# Side-chain changes in a minibinder against an IclR-ED protein

The target is an IclR-ED domain-containing protein from Pseudonocardia.

Target sequence: MEQPVTLPALAERLDAPVSRTYRMLRALQHEGFVDHVGRQGYRLGARALGLGALLSPWPELRALARPVLVRLAGRTSLSARLHVRSGHDRVLLLAAVPPHDQDPSWRTRIGERSPLPRGCSGRAILAHLSAAEVAGVLRARPGGDGRALRSELRRIRGDGFALSHADNHAGRRGISVPLRSGSAVTGALSLSGAQDSVDDDGLRALAGTVLAAAEEIAGPLSAMLGPEGARRRHALDVVPPERPGP

Starting binder sequence: DDGPFVRRTYDPDGRIVIYEPSDAMLALSELAHEVRKALGERMSEEELQLMIDVMAELIEAAFQ

Modelled complex:
Amino acid sequence: MEQPVTLPALAERLDAPVSRTYRMLRALQHEGFVDHVGRQGYRLGARALGLGALLSPWPELRALARPVLVRLAGRTSLSARLHVRSGHDRVLLLAAVPPHDQDPSWRTRIGERSPLPRGCSGRAILAHLSAAEVAGVLRARPGGDGRALRSELRRIRGDGFALSHADNHAGRRGISVPLRSGSAVTGALSLSGAQDSVDDDGLRALAGTVLAAAEEIAGPLSAMLGPEGARRRHALDVVPPERPGP
Amino acid sequence: DDGPFVRRTYDPDGRIVIYEPSDAMLALSELAHEVRKALGERMSEEELQLMIDVMAELIEAAFQ
């Protein structure tokens, strides 16, 4: 097992100067993300290793959601996506992609972390958070337009779903609904496709279908995790294990 | 065959591709967030990206 990587090897793989790579490794080491193991080089530090173990309720969610997304994609011929909330962001956890929408970019998008105000899936989540939580998300974003976003969030709450903005993925349209577990919002379920394959009226007509599918996931998940458990321990704002709460 | 960060499978009929992140990709996603939170005010965006790329290399090495 060749876990440690030497400084020269890292610099070479990254096509970066050794001195810059060293400075970055020193900063990461100081924060606990990286450990230096003598002449063998560098490996993941305790802070990095702890994050993966604590933030992984996702196998259960993926197992519940997988058949639902496959069915949605098959029925609608649109790509079905599941995002989970993680703090002020969302992570693409699962995608079911029908034949005509298959594209190499899905490999780079899966697992990607994006800010909640960006895109219809994030806005579906954000629309169902408390005003205090929304304020917190907007304060963390430099240069955000809070007034226009809050107005859109009110519309989304009233409608029960969010339609896409072109600013997220040019040439595509989507609809997203919140994935609710009791009073908590754990993520979003979405359908999307190329803009010449589906229009906004077609997506609105699917709102009931997507909402029903989200309930199929949320019911079993809520019974498994409980609303307080999901919010308190593995929500999406949970502190890493080497820094437990009070 | 899909690398250490993404898993790709098919539905039983072989028509729908299912993409999901590996544990390595989930770890990298959370790690990048924590790196930016811890160091984002002290480092340029280029430096932060290099740090994240360093972490990706170390994660890839750990999962091979």

All structures and outcomes here are computed rather than measured, and each effect comes from comparing predicted interfaces.

## Trial 1: L58->W

Binder L58, in helix 2, sits among target V5, L10, V34, R43 and L44. With tryptophan here, the design ranks about level with the start, which remains the incumbent.

The indole keeps target V5, R43 and L44 but trades L10 and V34 for Q3 and Y42. Contacts shift elsewhere too, with binder L50 leaving target A16, R20 and M24. Gains and losses may simply cancel.

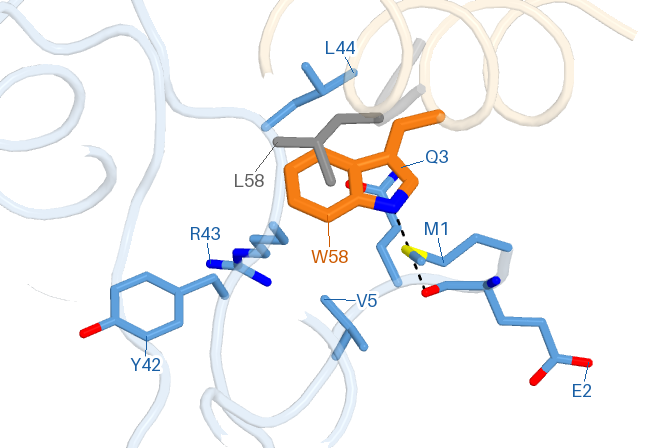
L58->W beside target Q3, V5, Y42, R43 and L44, with the old side chain gray, the new one orange and target residues blue. Here and below, any dashes link polar atoms that lie close in one sampled model; only those that persist from model to model count as bonds in the text.

## Trial 2: M43->F and V54->I

Binder M43, in the loop between the helices, only grazes target A27, while V54 in helix 2 meets target L14, L25 and L28. The pair is predicted to improve binding, and both changes enter the incumbent.

F43 lies against target M24 and A27, and I54 adds target T21 to valine's partners. The added nonpolar bulk probably covers this helical surface more fully, although neither change can be credited alone.

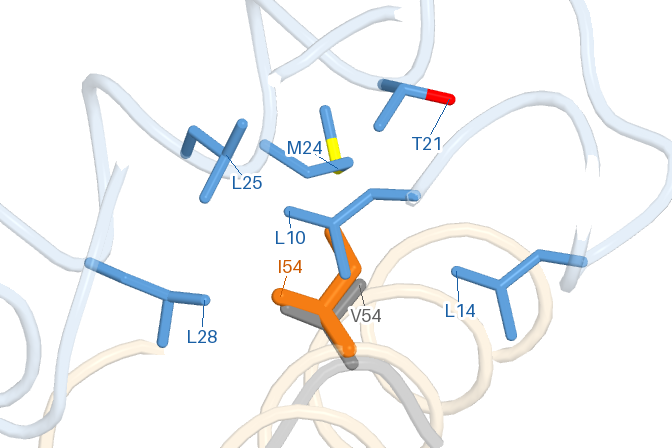
V54->I among target L14, T21, L25 and L28.

## Trial 3: I18->V

In strand 2, binder I18 rests against target R66 and V70. Valine is predicted to be tolerated but brings no advantage, so isoleucine stays.

The shorter side chain holds target R66 and loses V70. Both residues are beta-branched and suit a strand, which may matter more here than reach.

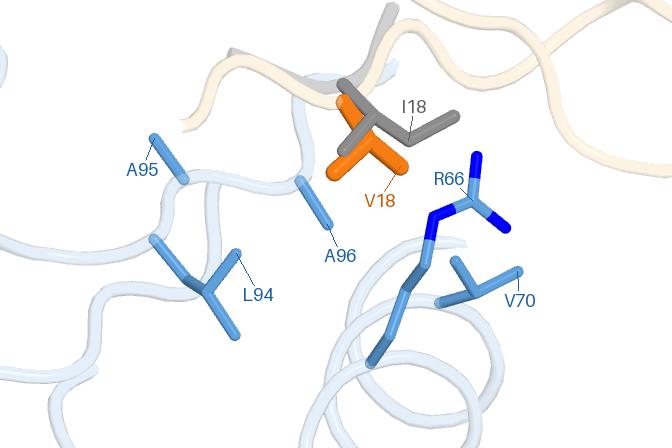
I18->V near target R66 and V70.

## Trial 4: S29->D and H33->R

Neither S29 nor H33, both in binder helix 1, has a consistent target partner in the incumbent. Changing them together is expected neither to help nor to hurt, and the incumbent stands.

D29 now touches target L236, while binder R33 comes close to target R233. An acid against a leucine and two neighboring positive charges probably offer little attraction.

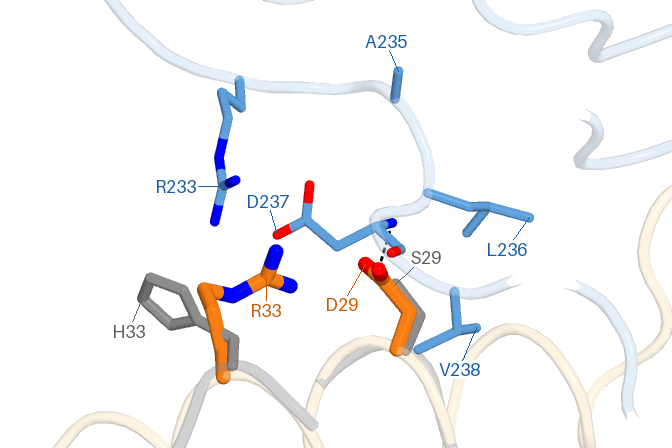
S29->D and H33->R near target R233 and L236, with the old binder laid onto the new pose.

## Trial 5: E34->V

Binder E34 lies in helix 1 against target F33 and L51. The valine variant ranks about the same as the incumbent and is set aside.

V34 keeps both partners, while binder M55 loses target V34. Glutamate's methylene groups may already supply the nonpolar contact available here, leaving little for a hydrophobic replacement to add.

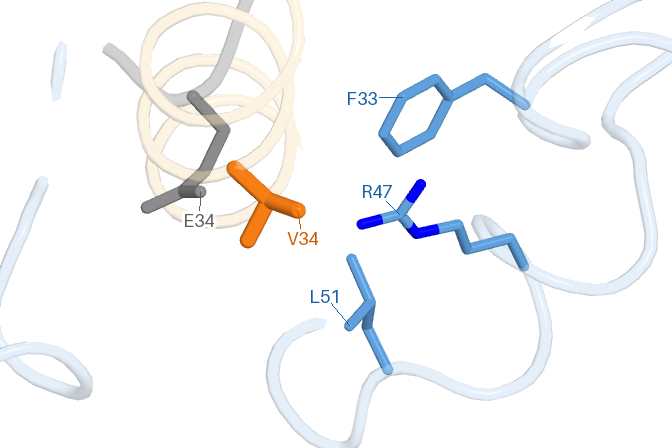
E34->V beside target F33, R47 and L51.

## Trial 6: S29->D and V35->L

In binder helix 1, S29 lacks a lasting contact and V35 touches target L28 and F33. This combination is predicted to be tolerated, without displacing the incumbent.

D29 hydrogen-bonds to the backbone of target D237 and V238, but also approaches the negative charge of D237. Binder L35 keeps target L28 and loses F33. Repulsion and the lost aromatic contact could offset the new bonds.

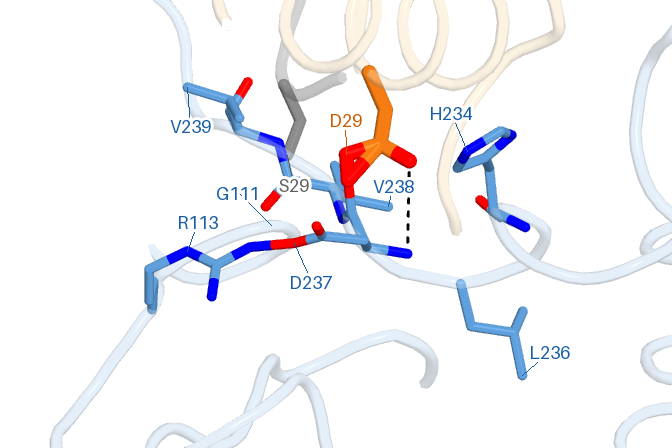
S29->D near target L236, D237 and V238.

## Trial 7: P21->A

Binder P21, at the end of strand 2, contacts target L93 and I110. Alanine ranks higher, and this variant becomes the incumbent.

A21 gives up target I110 but still touches L93, and its backbone hydrogen-bonds to target R62 and to the backbone of L93. Binder E30 also gains target L236. Proline has no amide hydrogen to donate, whereas alanine does, so the likely benefit is longer pairing between the binder and target strands.

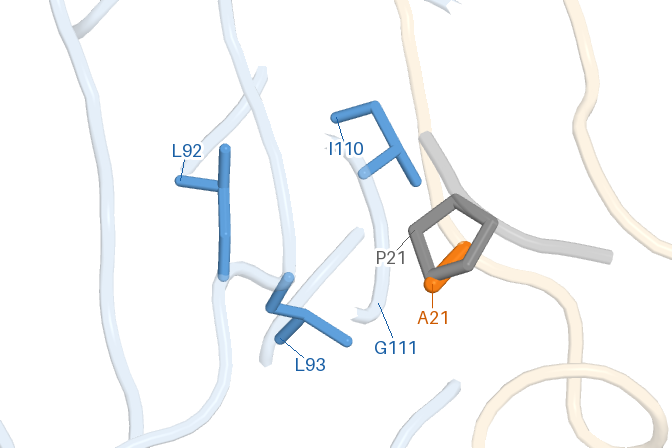
P21->A beside target L92, L93, I110 and G111.

## Trial 8: E30->I and I54->Q

In helix 1, binder E30 forms a salt bridge with target R113, hydrogen-bonds to S86 and touches L51 and L236. Binder I54 meets target L14, T21, L25 and L28. Predicted binding is essentially unchanged, and neither change is kept.

I30 exchanges the polar links for a nonpolar patch of target L51, L55 and W58. Q54 retains target L14 and L25 and hydrogen-bonds to the backbone of T21. Each site may accept either chemistry, or one change may mask the other's cost.

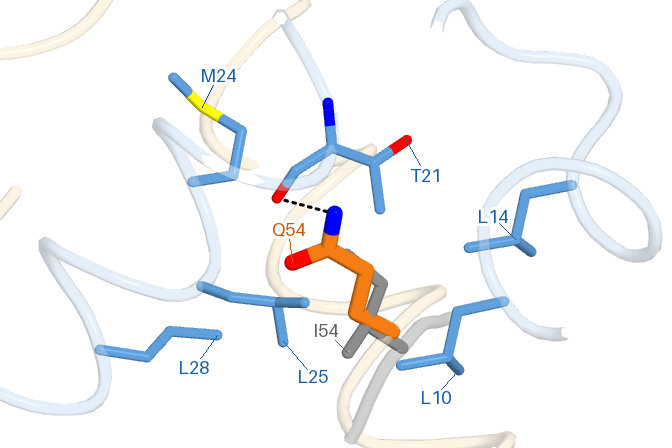
I54->Q among target L14, T21, L25 and L28.

## Trial 9: A27->L

Binder A27, in helix 1, makes only glancing contact with target L55. Leucine is predicted to be advantageous and is carried forward.

L27 reaches both L51 and L55 of the target. Nearby, binder E30 loses target L51, and binder E34 gains a salt bridge with target R47. The longer side chain probably buries hydrophobic surface that a methyl group leaves uncovered.

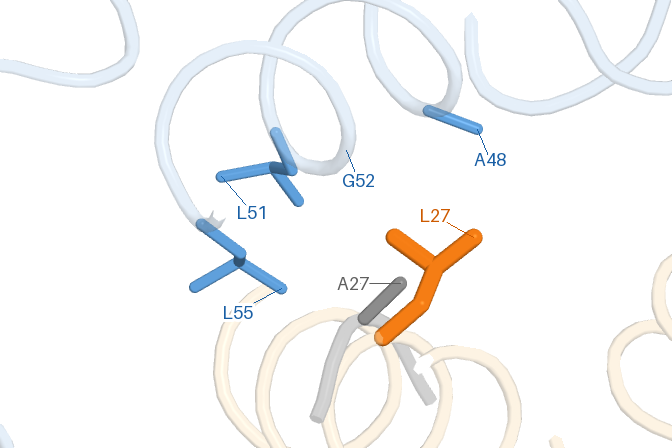
A27->L facing target A48, L51, G52 and L55.

## Trial 10: D23->S

Near the start of helix 1, binder D23 forms a salt bridge with target R62. Serine leaves the ranking about where it is, so the incumbent keeps aspartate.

S23 hydrogen-bonds to the same arginine, and binder A62 picks up target E2. A neutral polar partner seems sufficient at position 23.

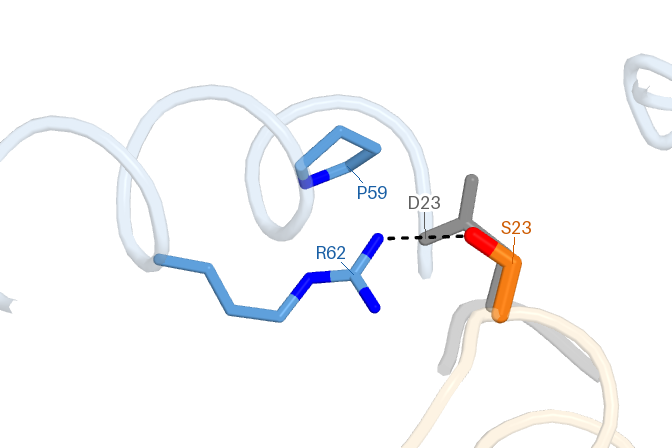
D23->S near target P59 and R62.

## Trial 11: D2->Q and M51->L

Binder D2, in the N-terminal loop, has no persistent partner, while M51 in helix 2 lies against target M24 and L28. The two changes are expected to make little difference and are not adopted.

Q2 just brushes target R107, L51 keeps methionine's partners, and binder I54 gains target M24. Binder V6 also adds a backbone hydrogen bond to target R107. Leucine probably does the same nonpolar job as methionine, and the added contacts bring no evident benefit.

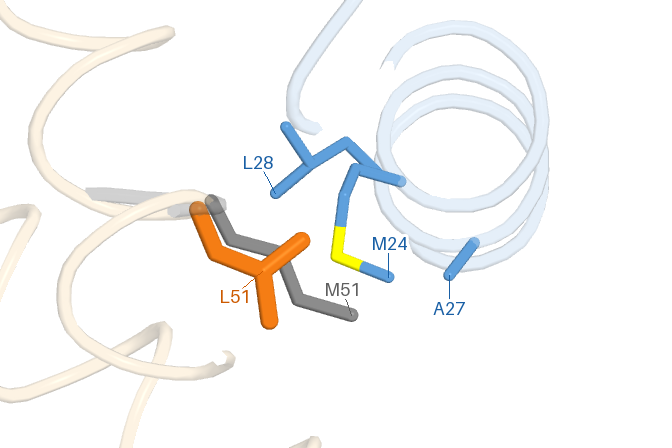
M51->L beside target M24, A27 and L28.

## Trial 12: E20->A and L39->Y

Binder E20, in strand 2, touches target L94 and forms a salt bridge with R62. Binder L39, in helix 1, contacts target A27 and E31. The variant ranks alongside the incumbent, which is retained.

A20 still touches target R62 but loses the charge pair and L94. Y39 extends to target L28 and F33 and hydrogen-bonds to the backbone of target A27. The tyrosine may repay what alanine gives up, though the effects cannot be separated.

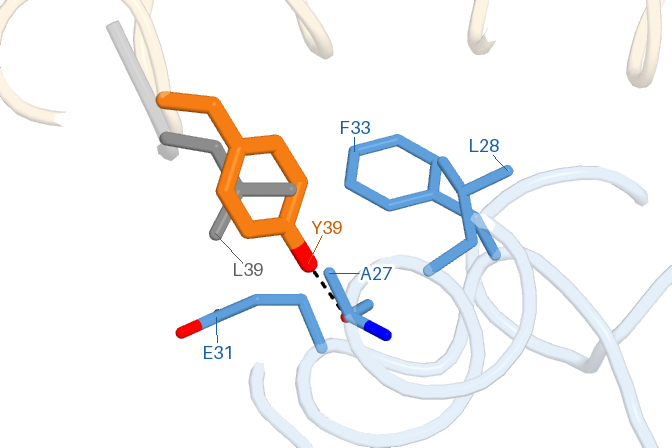
L39->Y among target A27, L28, E31 and F33.

## Trial 13: A38->K and L50->M

In helix 1, binder A38 adjoins target E31 and F33. In helix 2, binder L50 meets target L14, A16, R20 and M24. The changes are predicted to be tolerated, with no gain to carry forward.

K38 keeps target F33 but sits near the positive R47, whose salt bridge with binder E34 disappears. M50 trades target L14 and A16 for T21. These contacts look less favorable and do not explain the unchanged ranking.

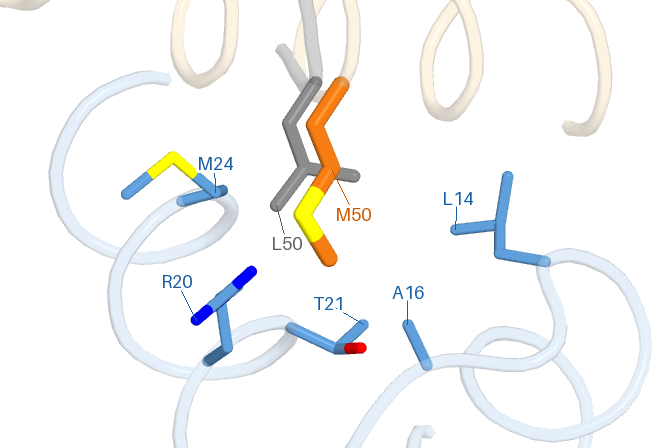
L50->M near target L14, A16, R20, T21 and M24.

## Trial 14: A62->S

Binder A62, near the end of helix 2, touches target Q3. Serine is predicted neither to improve nor to impair binding, and alanine remains.

S62 only skims target E2 and L44. Its hydroxyl finds no hydrogen bond to the target, and this peripheral position probably contributes little with either residue.

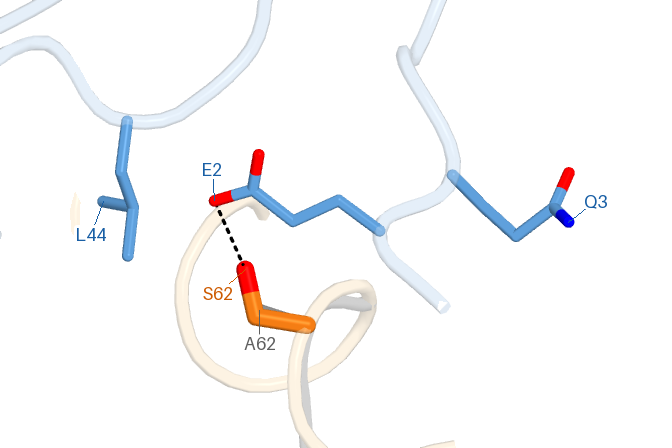
A62->S near target E2, Q3 and L44.

## Trial 15: E57->H

Binder E57, in helix 2, lies along target L10, R13 and L14 and pairs its charge with R13. Histidine ranks about equally, leaving the incumbent in place.

H57 keeps target R13 and L14 but loses L10 and the salt bridge, and binder L50 loses target A16. Water competes for charged groups, which may explain why this bridge seems dispensable.

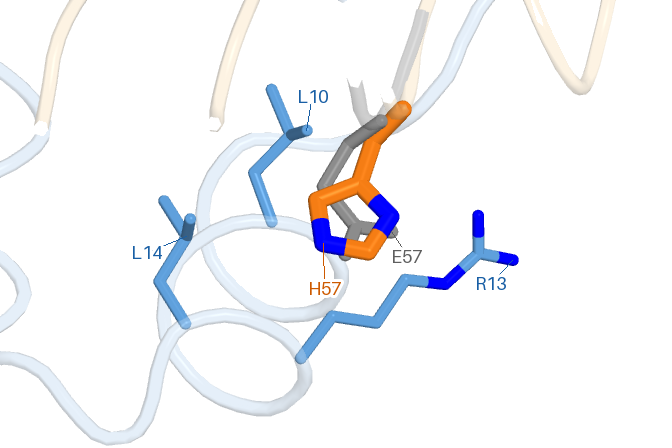
E57->H beside target L10, R13 and L14.

## Trial 16: D1->E

The binder's first residue, D1, has only marginal contact with target R107. Glutamate is expected to have no appreciable effect and is not kept.

E1 settles on no target partner. A chain end is often mobile, so an extra methylene with the same charge probably alters little.

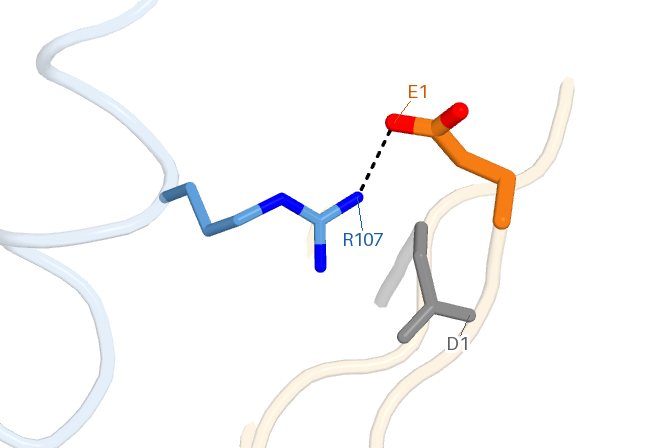
D1->E with target R107.

## The final design

The best design is the incumbent from trial 9, carrying P21->A, A27->L, M43->F and V54->I. It ranks far higher than the start, and its interface is predicted with confidence.

Final binder sequence: DDGPFVRRTYDPDGRIVIYEASDAMLLLSELAHEVRKALGERFSEEELQLMIDIMAELIEAAFQ

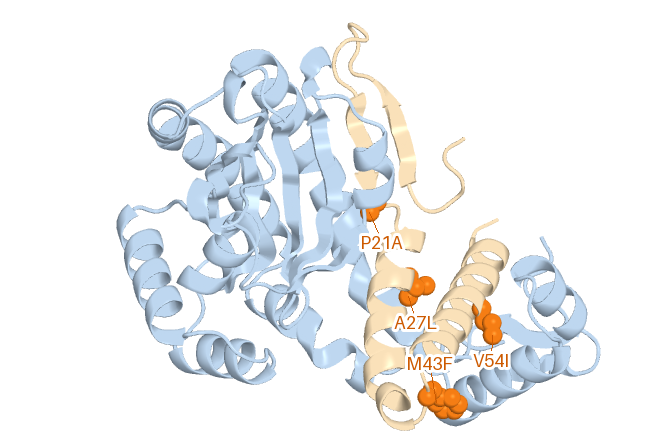
The whole final complex, with the target pale blue, the binder pale orange and the side chains that differ from the start as orange spheres.

## What this target wants from a binder

The predictions favor a strand that pairs with the target's own. Binder V17, Y19 and A21 make backbone hydrogen bonds to target V97, A95 and L93, while the Y19 ring lies among target V97, W106, R107 and I110. Position 21 is best served by a residue with a free backbone NH, such as alanine.

They also favor broad nonpolar coverage of the target's helices. Leucine at binder position 27 reaches target L51 and L55, beside the contacts of binder L31. Binder V35, L50, M51, M55 and L58 cover the surface around target L10, L14, M24, L28 and F33, where binder F43 and I54 are predicted to help as a pair.

Polar positions appear more forgiving. Binder acids face target R13, R47, R62 and R113, yet D23, E34 and E57 can each be replaced with little predicted effect.

The main things to avoid are proline at binder position 21 and a side chain as small as alanine at 27. Extra bulk at 58, changes near the chain ends and combinations that place like charges together are tolerated, but offer no predicted gain.